# Designing a nanobody against a Rhodococcus MmcQ/YjbR protein

The target was an MmcQ/YjbR family DNA-binding protein from Rhodococcus.

Target sequence: MHAHCAALPDAELTHPFGPETSVYKTGGKIFAVLGAGDDGNDRLTLKCAPEHAEVLVGEHTHIVPGYHMNKRHWVTIRLDGDVPDGLVEDLIEESHALVHRKRGAR

Starting nanobody, numbered sequentially along the chain: QVQLQESGGGLVQAGGSLRLSCAASGSLLNILKMGWYRQAPGKQRELVAAIIIFGRTNYANSVKGRFTISRDNAANTVYLQMNSLKPEDTAVYYCNVYLEGPDGGTEDYWGQGTQVTVSS

A model of the two together, with the target as the first chain:
């Protein structure tokens, strides 16, 4: 999932907590956080529209409201679960679009 | 605006225990890290312990096995349980919060510091 995040327009990779936690930004704003949890399994936190986040959390055991984030606007995906890679990639693109669109104050 | 309220410092004999707490309040959107740094006279400020997004913890090697960081997410409060204290642990301890601010950028906040003094 790192390569997919890095390939998006104006994506900037940062490591404010050391090399094991990747914070992806566009225009200085976070769209993805990728790293291992306290159980050693990788997690990905993404920005998501509240209505879409509610559906995802309801439909997927391994998608939960954002950990330590605004729970109505962020979801956390367990990457060791059964969430399809195609869905994860779509959600990464959606998160980036939500954040990147706001840069233009549109 | 974020405000940090630190407590729990003081004077303790070697081998003793202290518990620090730091409560964050104000415009809190997304807290990515909460933790503790310390600075002894004539030394650089150093990380002691942090708890970061997804619950992972980082400890300085000098405190592993003696100090425990924990977090109450509902209260936005971080705790540092300091056991088996040594004179070398004497320092000013600073609470640190790293968060996503209202404009979507990241921001770092620091407490004013609390003195911990460990007598031999």
């Amino acid at each position: 999932m790192h390569a997919h995040c890095a390939a998006l327009p104006d994506a900037e990779l940062t490591h404010p907590f050391g090399p094991e936690t990747s914070v992806y930004k566009t225009g200085g704003k976070i769209f993805a956080v990728l790293g291992a949890g306290d159980d050693g399994n990788d997690r990905l936190t993404l920005k998501c529209a509240p209505e879409h986040a509610e559906v995802l959390v309801g439909e997927h055991t391994h998608i939960v409201p954002g950990y330590h984030m605004n729970k109505r606007h962020w979801v956390t995906i367990r990457l060791d679960g059964d969430v399809p890679d195609g869905l994860v990639e779509d959600l990464i693109e959606e998160s980036h679009a939500l954040v990147h669109r706001k840069r233009g104050a549109r | 605006q974020v405000q940090l309220q630190e407590s729990g410092g003081g004077l303790v004999q070697a081998g003793g225990s202290l518990r620090l707490s730091c409560a964050a309040s104000g415009s809190l959107l997304n807290i990515l890290k909460m933790g503790w740094y310390r600075q002894a006279p004539g030394k650089q400020r150093e990380l002691v312990a942090a708890i970061i997004i997804f619950g992972r913890t980082n400890y300085a090697n000098s405190v592993k096995g003696r100090f425990t960081i924990s977090r109450d997410n509902a209260a936005n409060t971080v705790y540092l349980q300091m056991n088996s204290l040594k004179p070398e642990d004497t320092a000013v301890y600073y609470c640190n919060v790293y968060l996503e601010g209202p404009d979507g950028g990241t921001e770092d906040y620091w407490g004013q510091g609390t003195q911990v003094t460990v007598s031999s």

All structures and outcomes here were computed, and none was tested by experiment.

## The three loops around target F17

The first design, F54→Y + G55→A + Y98→E + G104→R, was predicted to bind far less strongly than the starting nanobody, which served as the template. Binder F54, in CDR2, had rested against target V33, G35, R43 and T45, while binder Y98, in CDR3, had covered target P16 and F17. Both glycines had been marginal contacts. A carboxylate may suit the nonpolar P16 and F17 poorly, but no reliable complex emerged to show which replacement mattered.

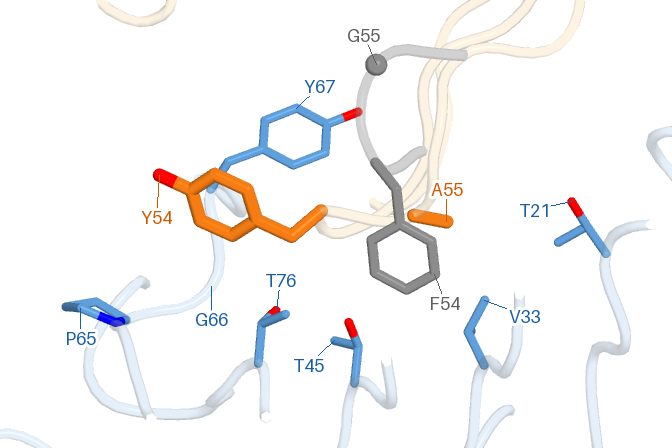
F54→Y and G55→A with target V33, T45 and Y67, showing old side chains in gray, new ones in orange and target residues in blue. Each close-up shows one of several predicted models, with close polar atoms joined by dashes; the text counts only contacts that most of the models share.

The L32→G + G55→K + Y98→D + G104→Q variant was expected to bind far less avidly than the template. It too could not be placed reliably. Binder L32, in CDR1, had touched target F17 and M69, so this design removed two of the side chains around F17, a plausible but unisolated cause.

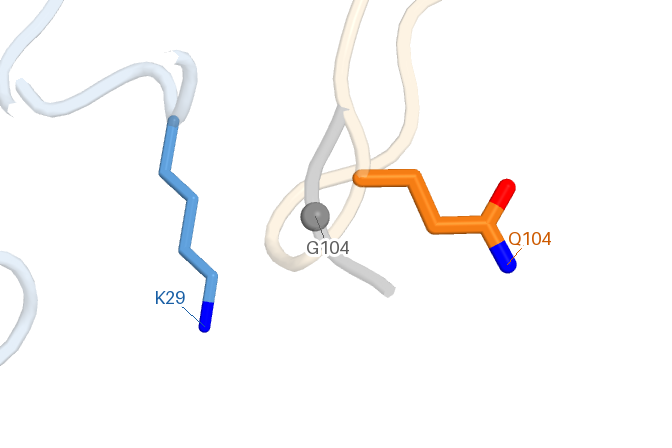
G104→Q with target K29.

For this binder, N30→H + I53→P + Y98→L was predicted to hinder binding severely. Binder N30 had hydrogen-bonded to the backbone of target N70, and binder I53 had leaned on target V33 and M69. Proline restricts the backbone and might have distorted CDR2, while leucine removed the ring beside target F17. Without a credible bound structure, neither explanation could be checked.

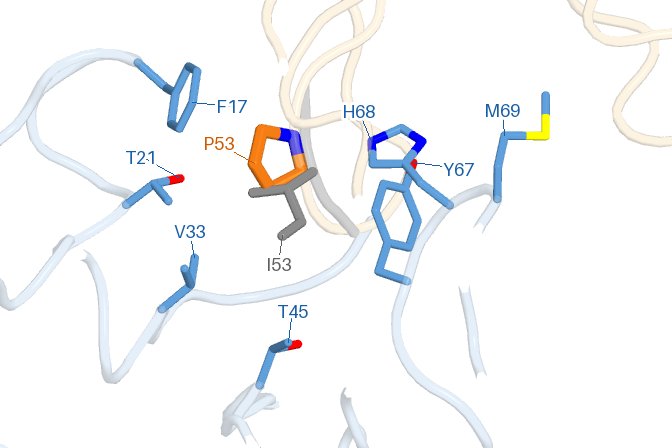
I53→P with target F17, V33, T45 and M69.

## CDR2 and the target's strands

With F54→W + R56→I + N58→K, the binder was predicted to hold the target more strongly, and this design became the template. The larger ring of W54 spread across target T21, V33 through A36, and R43, and it hydrogen-bonded to T45, although a backbone bond to target D38 was lost. Binder I56 gave up arginine's bonds to target E20 and T21 and lay against G37 and D38. Binder K58 took over the E20 salt bridge and bonded to the backbone of target F17, which binder I53 now also touched. Broader coverage with the charge pair preserved may explain the joint gain.

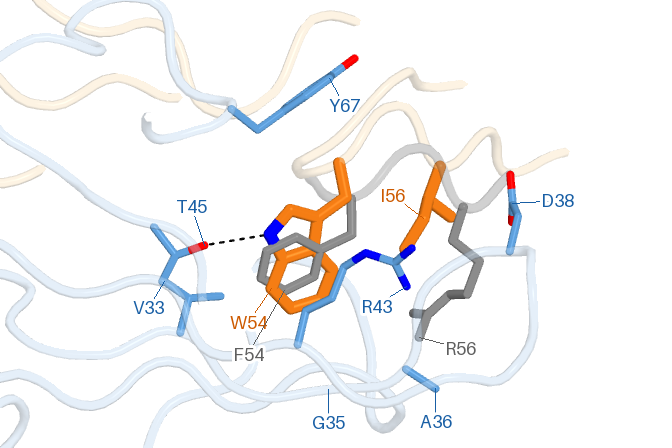
F54→W and R56→I with target V33, G35, D38, R43 and T45.

The I53→V + K58→N + D103→N variant was expected to bind less avidly than the new template. The shorter V53 kept target F17 but no longer reached V33 or T45. Binder N58 retained the bond to the F17 backbone but, being neutral, lost the salt bridge to target E20. Binder position 103 kept its backbone bond to target K29, making the CDR2 replacements the likelier causes.

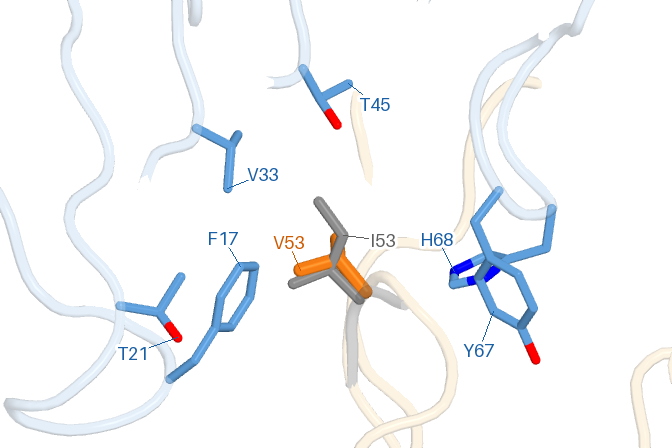
I53→V with target F17, V33 and T45.

## CDR1 and its neighboring loops

In the predictions, L29→Q + N30→A + L32→A hindered binding. Binder A30 lost the hydrogen bond to target N70, and binder A32 only grazed target F17, where leucine had made close contact. Binder position 29 stayed peripheral. A new backbone bond between binder T106 and target G28 apparently did not make up for the trimmed side chains.

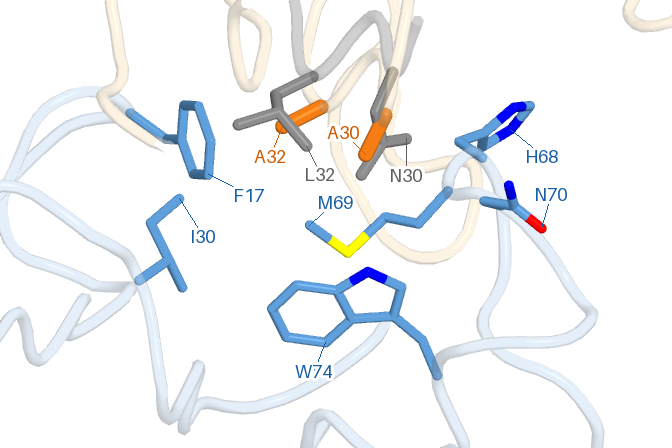
N30→A and L32→A with target F17, M69 and N70.

Given N30→R + I53→W + D103→W, the binder was predicted to attach far less strongly. No dependable binding arrangement was found. Binder I53 had fitted among target F17, V33 and T45, where tryptophan may have been too large, but the other replacements also added bulk and changed charge.

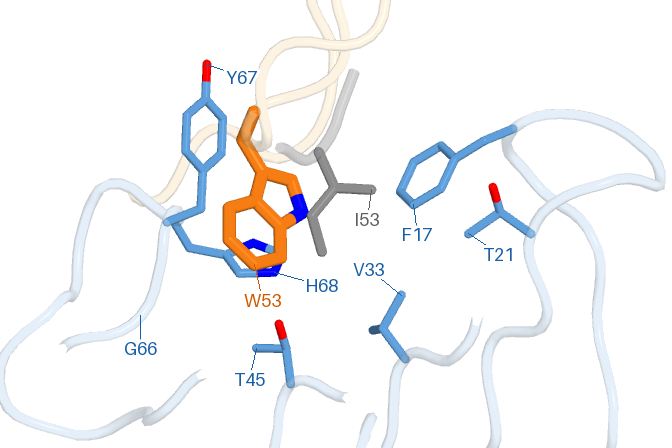
I53→W, laid onto the template's pose, with target F17, V33, T45 and Y67.

The L32→F variant was predicted to bind more avidly than the template, and it was carried forward. Leucine had contacted target F17, whereas phenylalanine also reached target I30 and W74. Binder T106 gained a backbone bond to target G28 as well. This lone replacement could take the credit, probably because its ring filled a hydrophobic space more completely, consistent with the poorer designs that carried alanine or glycine here.

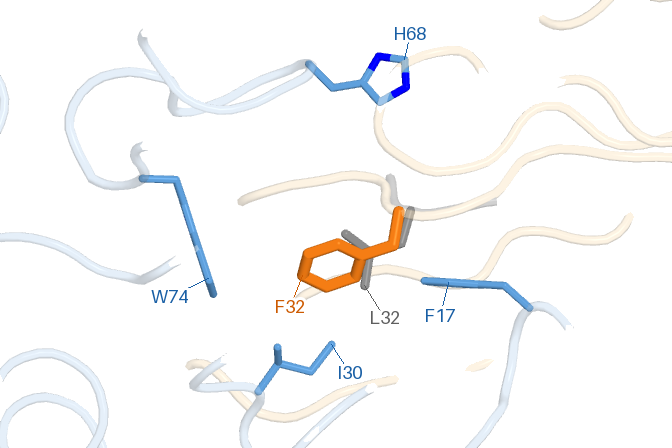
L32→F with target F17, I30 and W74.

For this template, N30→S + W54→F + G101→L + E107→R was predicted to hinder binding. Binder S30 gained a hydrogen bond to target W74. Binder F54, however, lacked tryptophan's ring NH and lost the bond to target T45, along with the T21 contact, though it picked up T76. Binder I53 and T106 also lost contacts, while positions 101 and 107 had no lasting partner before or after. The smaller ring at 54 was a reasonable suspect.

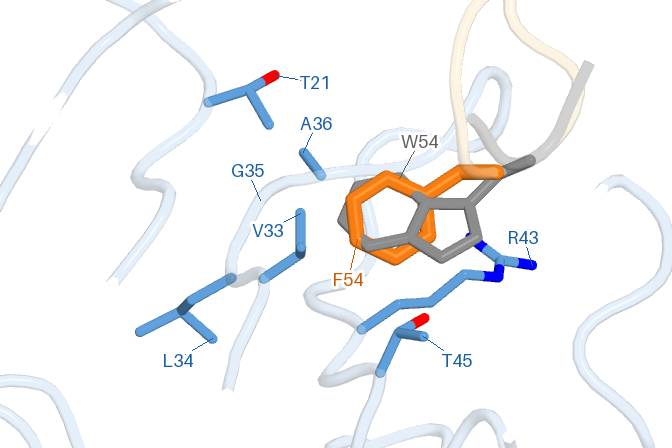
W54→F with target T21, V33, R43 and T45.

## CDR3 beside target K25 and G28

With T106→V alone, the binder was predicted to bind less strongly. Valine resembles threonine in shape, and it kept the contacts with target K25 and I30 and the backbone bond to G28. It has no hydroxyl, however, and the hydrogen bond to K25 disappeared. That loss seemed to outweigh a new contact between binder N73 and target H68.

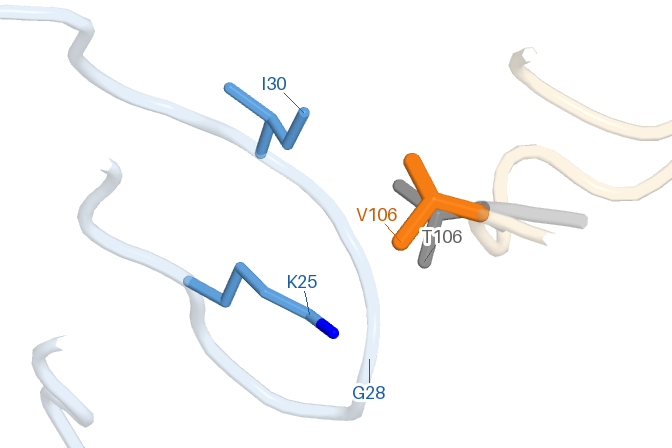
T106→V with target K25, G28 and I30.

The N30→S + T57→I + G105→L + T106→V variant was expected to bind more avidly than the template, and it took the template's place. Binder S30 touched target M69 and hydrogen-bonded to W74, and binder F32 now reached M69 too. Binder L105 lay against target G28 and K29, which glycine had only skimmed, while binder I57 made no persistent contact. Binder I53 lost target Y67, and binder D103 lost its bond to K29.

This time V106 bonded to target K25 through its backbone, perhaps offsetting the missing hydroxyl. A replacement that was unfavorable alone could thus belong to a favorable combination, although the gain could not be assigned to any one member.

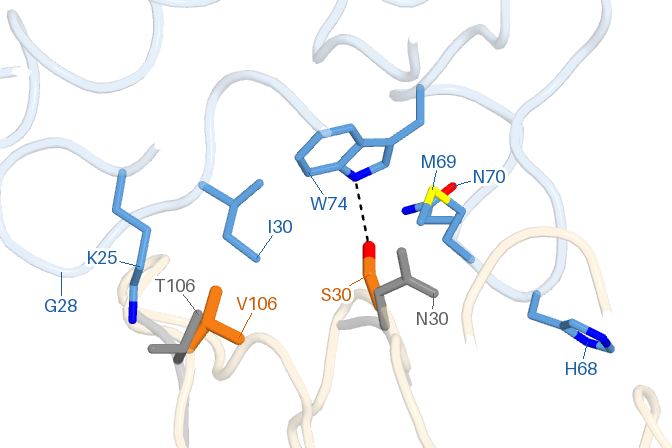
T106→V and N30→S with target K25, G28, M69 and W74.

## The rim and the aromatic center

The combination L29→W + S30→L + I56→R + G104→W was predicted to hinder binding greatly. Both tryptophans found new partners, W29 at target K71 and H73, and W104 at residues including target K47, L98 and V99. Binder R56 bonded to the backbone of target A36. Yet binder L30 lost the bond to target W74, binder F32 lost target M69, and binder Y98 and V106 both lost their bonds to target K25. Extra contact at the rim apparently could not substitute for these interactions.

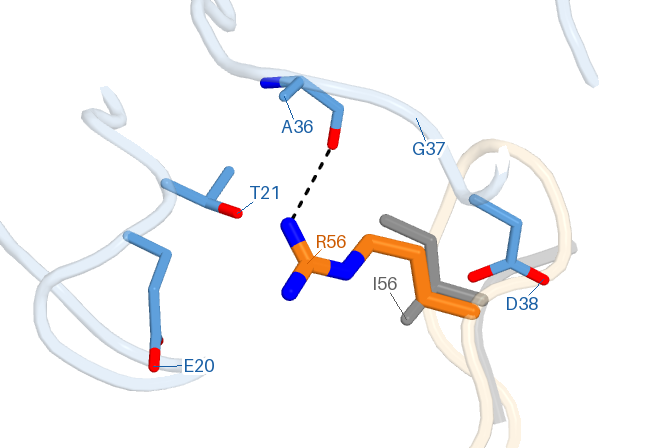
I56→R with target A36, G37 and D38.

After F32→Y + K33→D + I52→M, the binder was expected to bind far less strongly. All three original side chains had touched target F17, and the variant had no trustworthy modelled complex. Placing a hydroxyl and a carboxylate beside that nonpolar ring may have been costly, since polar groups give up water when buried.

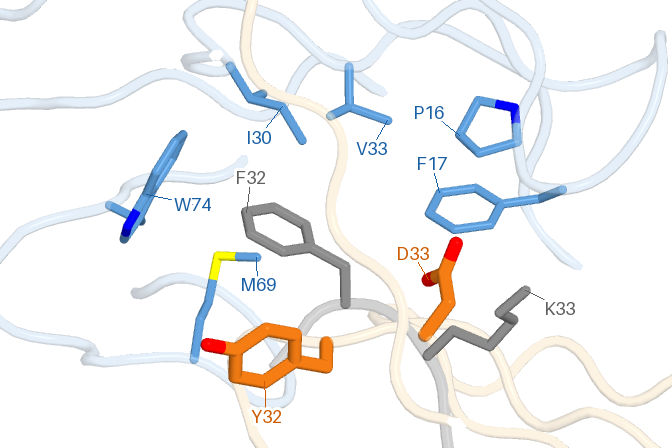
F32→Y and K33→D, laid onto the template's pose, with target F17, I30, M69 and W74.

The L29→N + W54→Q + D103→G + G104→H variant was predicted to bind far less avidly than the template. Binder Q54 still hydrogen-bonded to target T45 but lost tryptophan's broad contact with the strands, suggesting that the bond alone was insufficient. The other replaced positions stayed marginal. Binder S30 and F32 also lost target M69, which binder N76 now touched, and F32 lost target F17.

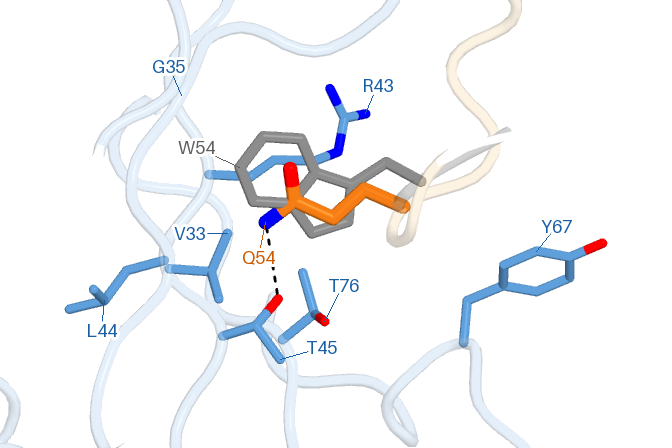
W54→Q with target V33, G35, R43 and T45.

For this binder, L29→S was predicted to be binding-neutral, and the template was kept. Leucine had only brushed target M69 and N70, and serine remained loosely beside N70. The leucine side chain therefore appeared to contribute little.

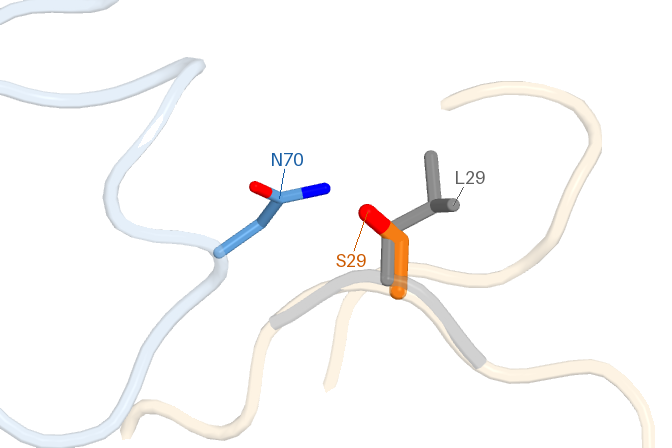
L29→S with target N70.

With L29→F + G55→K + Y98→F, the binder was predicted to bind far less strongly. Binder F98 still covered target P16 and F17 and added I30, but without a hydroxyl it lost the bond to K25. Binder F29 engaged target N70 and R72, while binder K55 made only glancing contact. The nanobody shifted, drawing its I53 from target F17 toward G66 and Y67 and separating its S30 and F32 from target M69. The contacts did not reveal which replacement caused the movement.

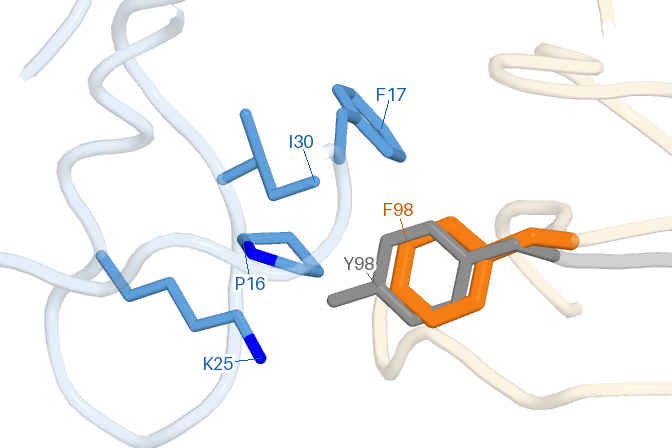
Y98→F with target P16, F17, K25 and I30.

## The interface as a whole

The best design carried N30→S + L32→F + F54→W + R56→I + T57→I + N58→K + G105→L + T106→V. Its interface was modelled with confidence, and it was predicted to bind far better than the starting nanobody.

Final sequence: QVQLQESGGGLVQAGGSLRLSCAASGSLLSIFKMGWYRQAPGKQRELVAAIIIWGIIKYANSVKGRFTISRDNAANTVYLQMNSLKPEDTAVYYCNVYLEGPDGLVEDYWGQGTQVTVSS

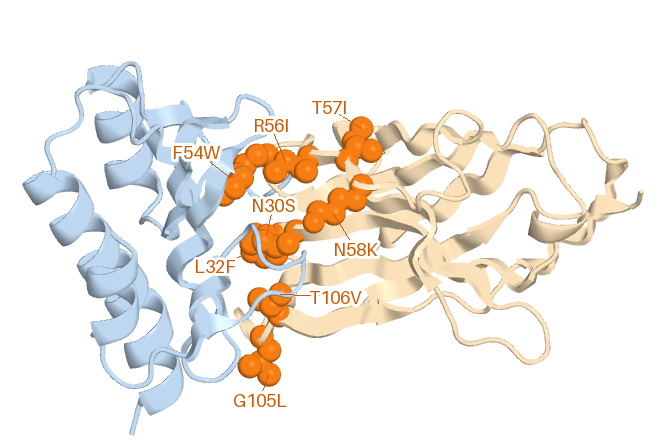
The final complex, with the target in pale blue, the binder in pale orange and side chains that differ from the start as orange spheres.

The predictions favored a binder that surrounded target F17, here with F32, K33, I52, I53 and Y98. The clearest single gain was phenylalanine at binder position 32, reaching target I30 and W74. In CDR2, the favored combination had isoleucine at 53, tryptophan at 54 to cover the strands and bond to target T45, and lysine at 58 to pair with target E20. Around this center, binder S30 bonded to target W74, binder L105 lay along target G28 and K29, and binder Y98 and V106 bonded to target K25. Binder R71 and N73 met target H68, and binder E100 paired with target K47, though these three were never varied.

The predictions disfavored designs that shrank binder positions 32, 53 or 54, put proline or tryptophan at 53, placed acidic residues beside target F17, or sacrificed hydrogen bonds to target K25. Binder position 29 tolerated serine, whereas designs with aromatic bulk there, or with G55 or G104 replaced, fared poorly. Most of these cautions came from combined replacements and apply less certainly to any one alone.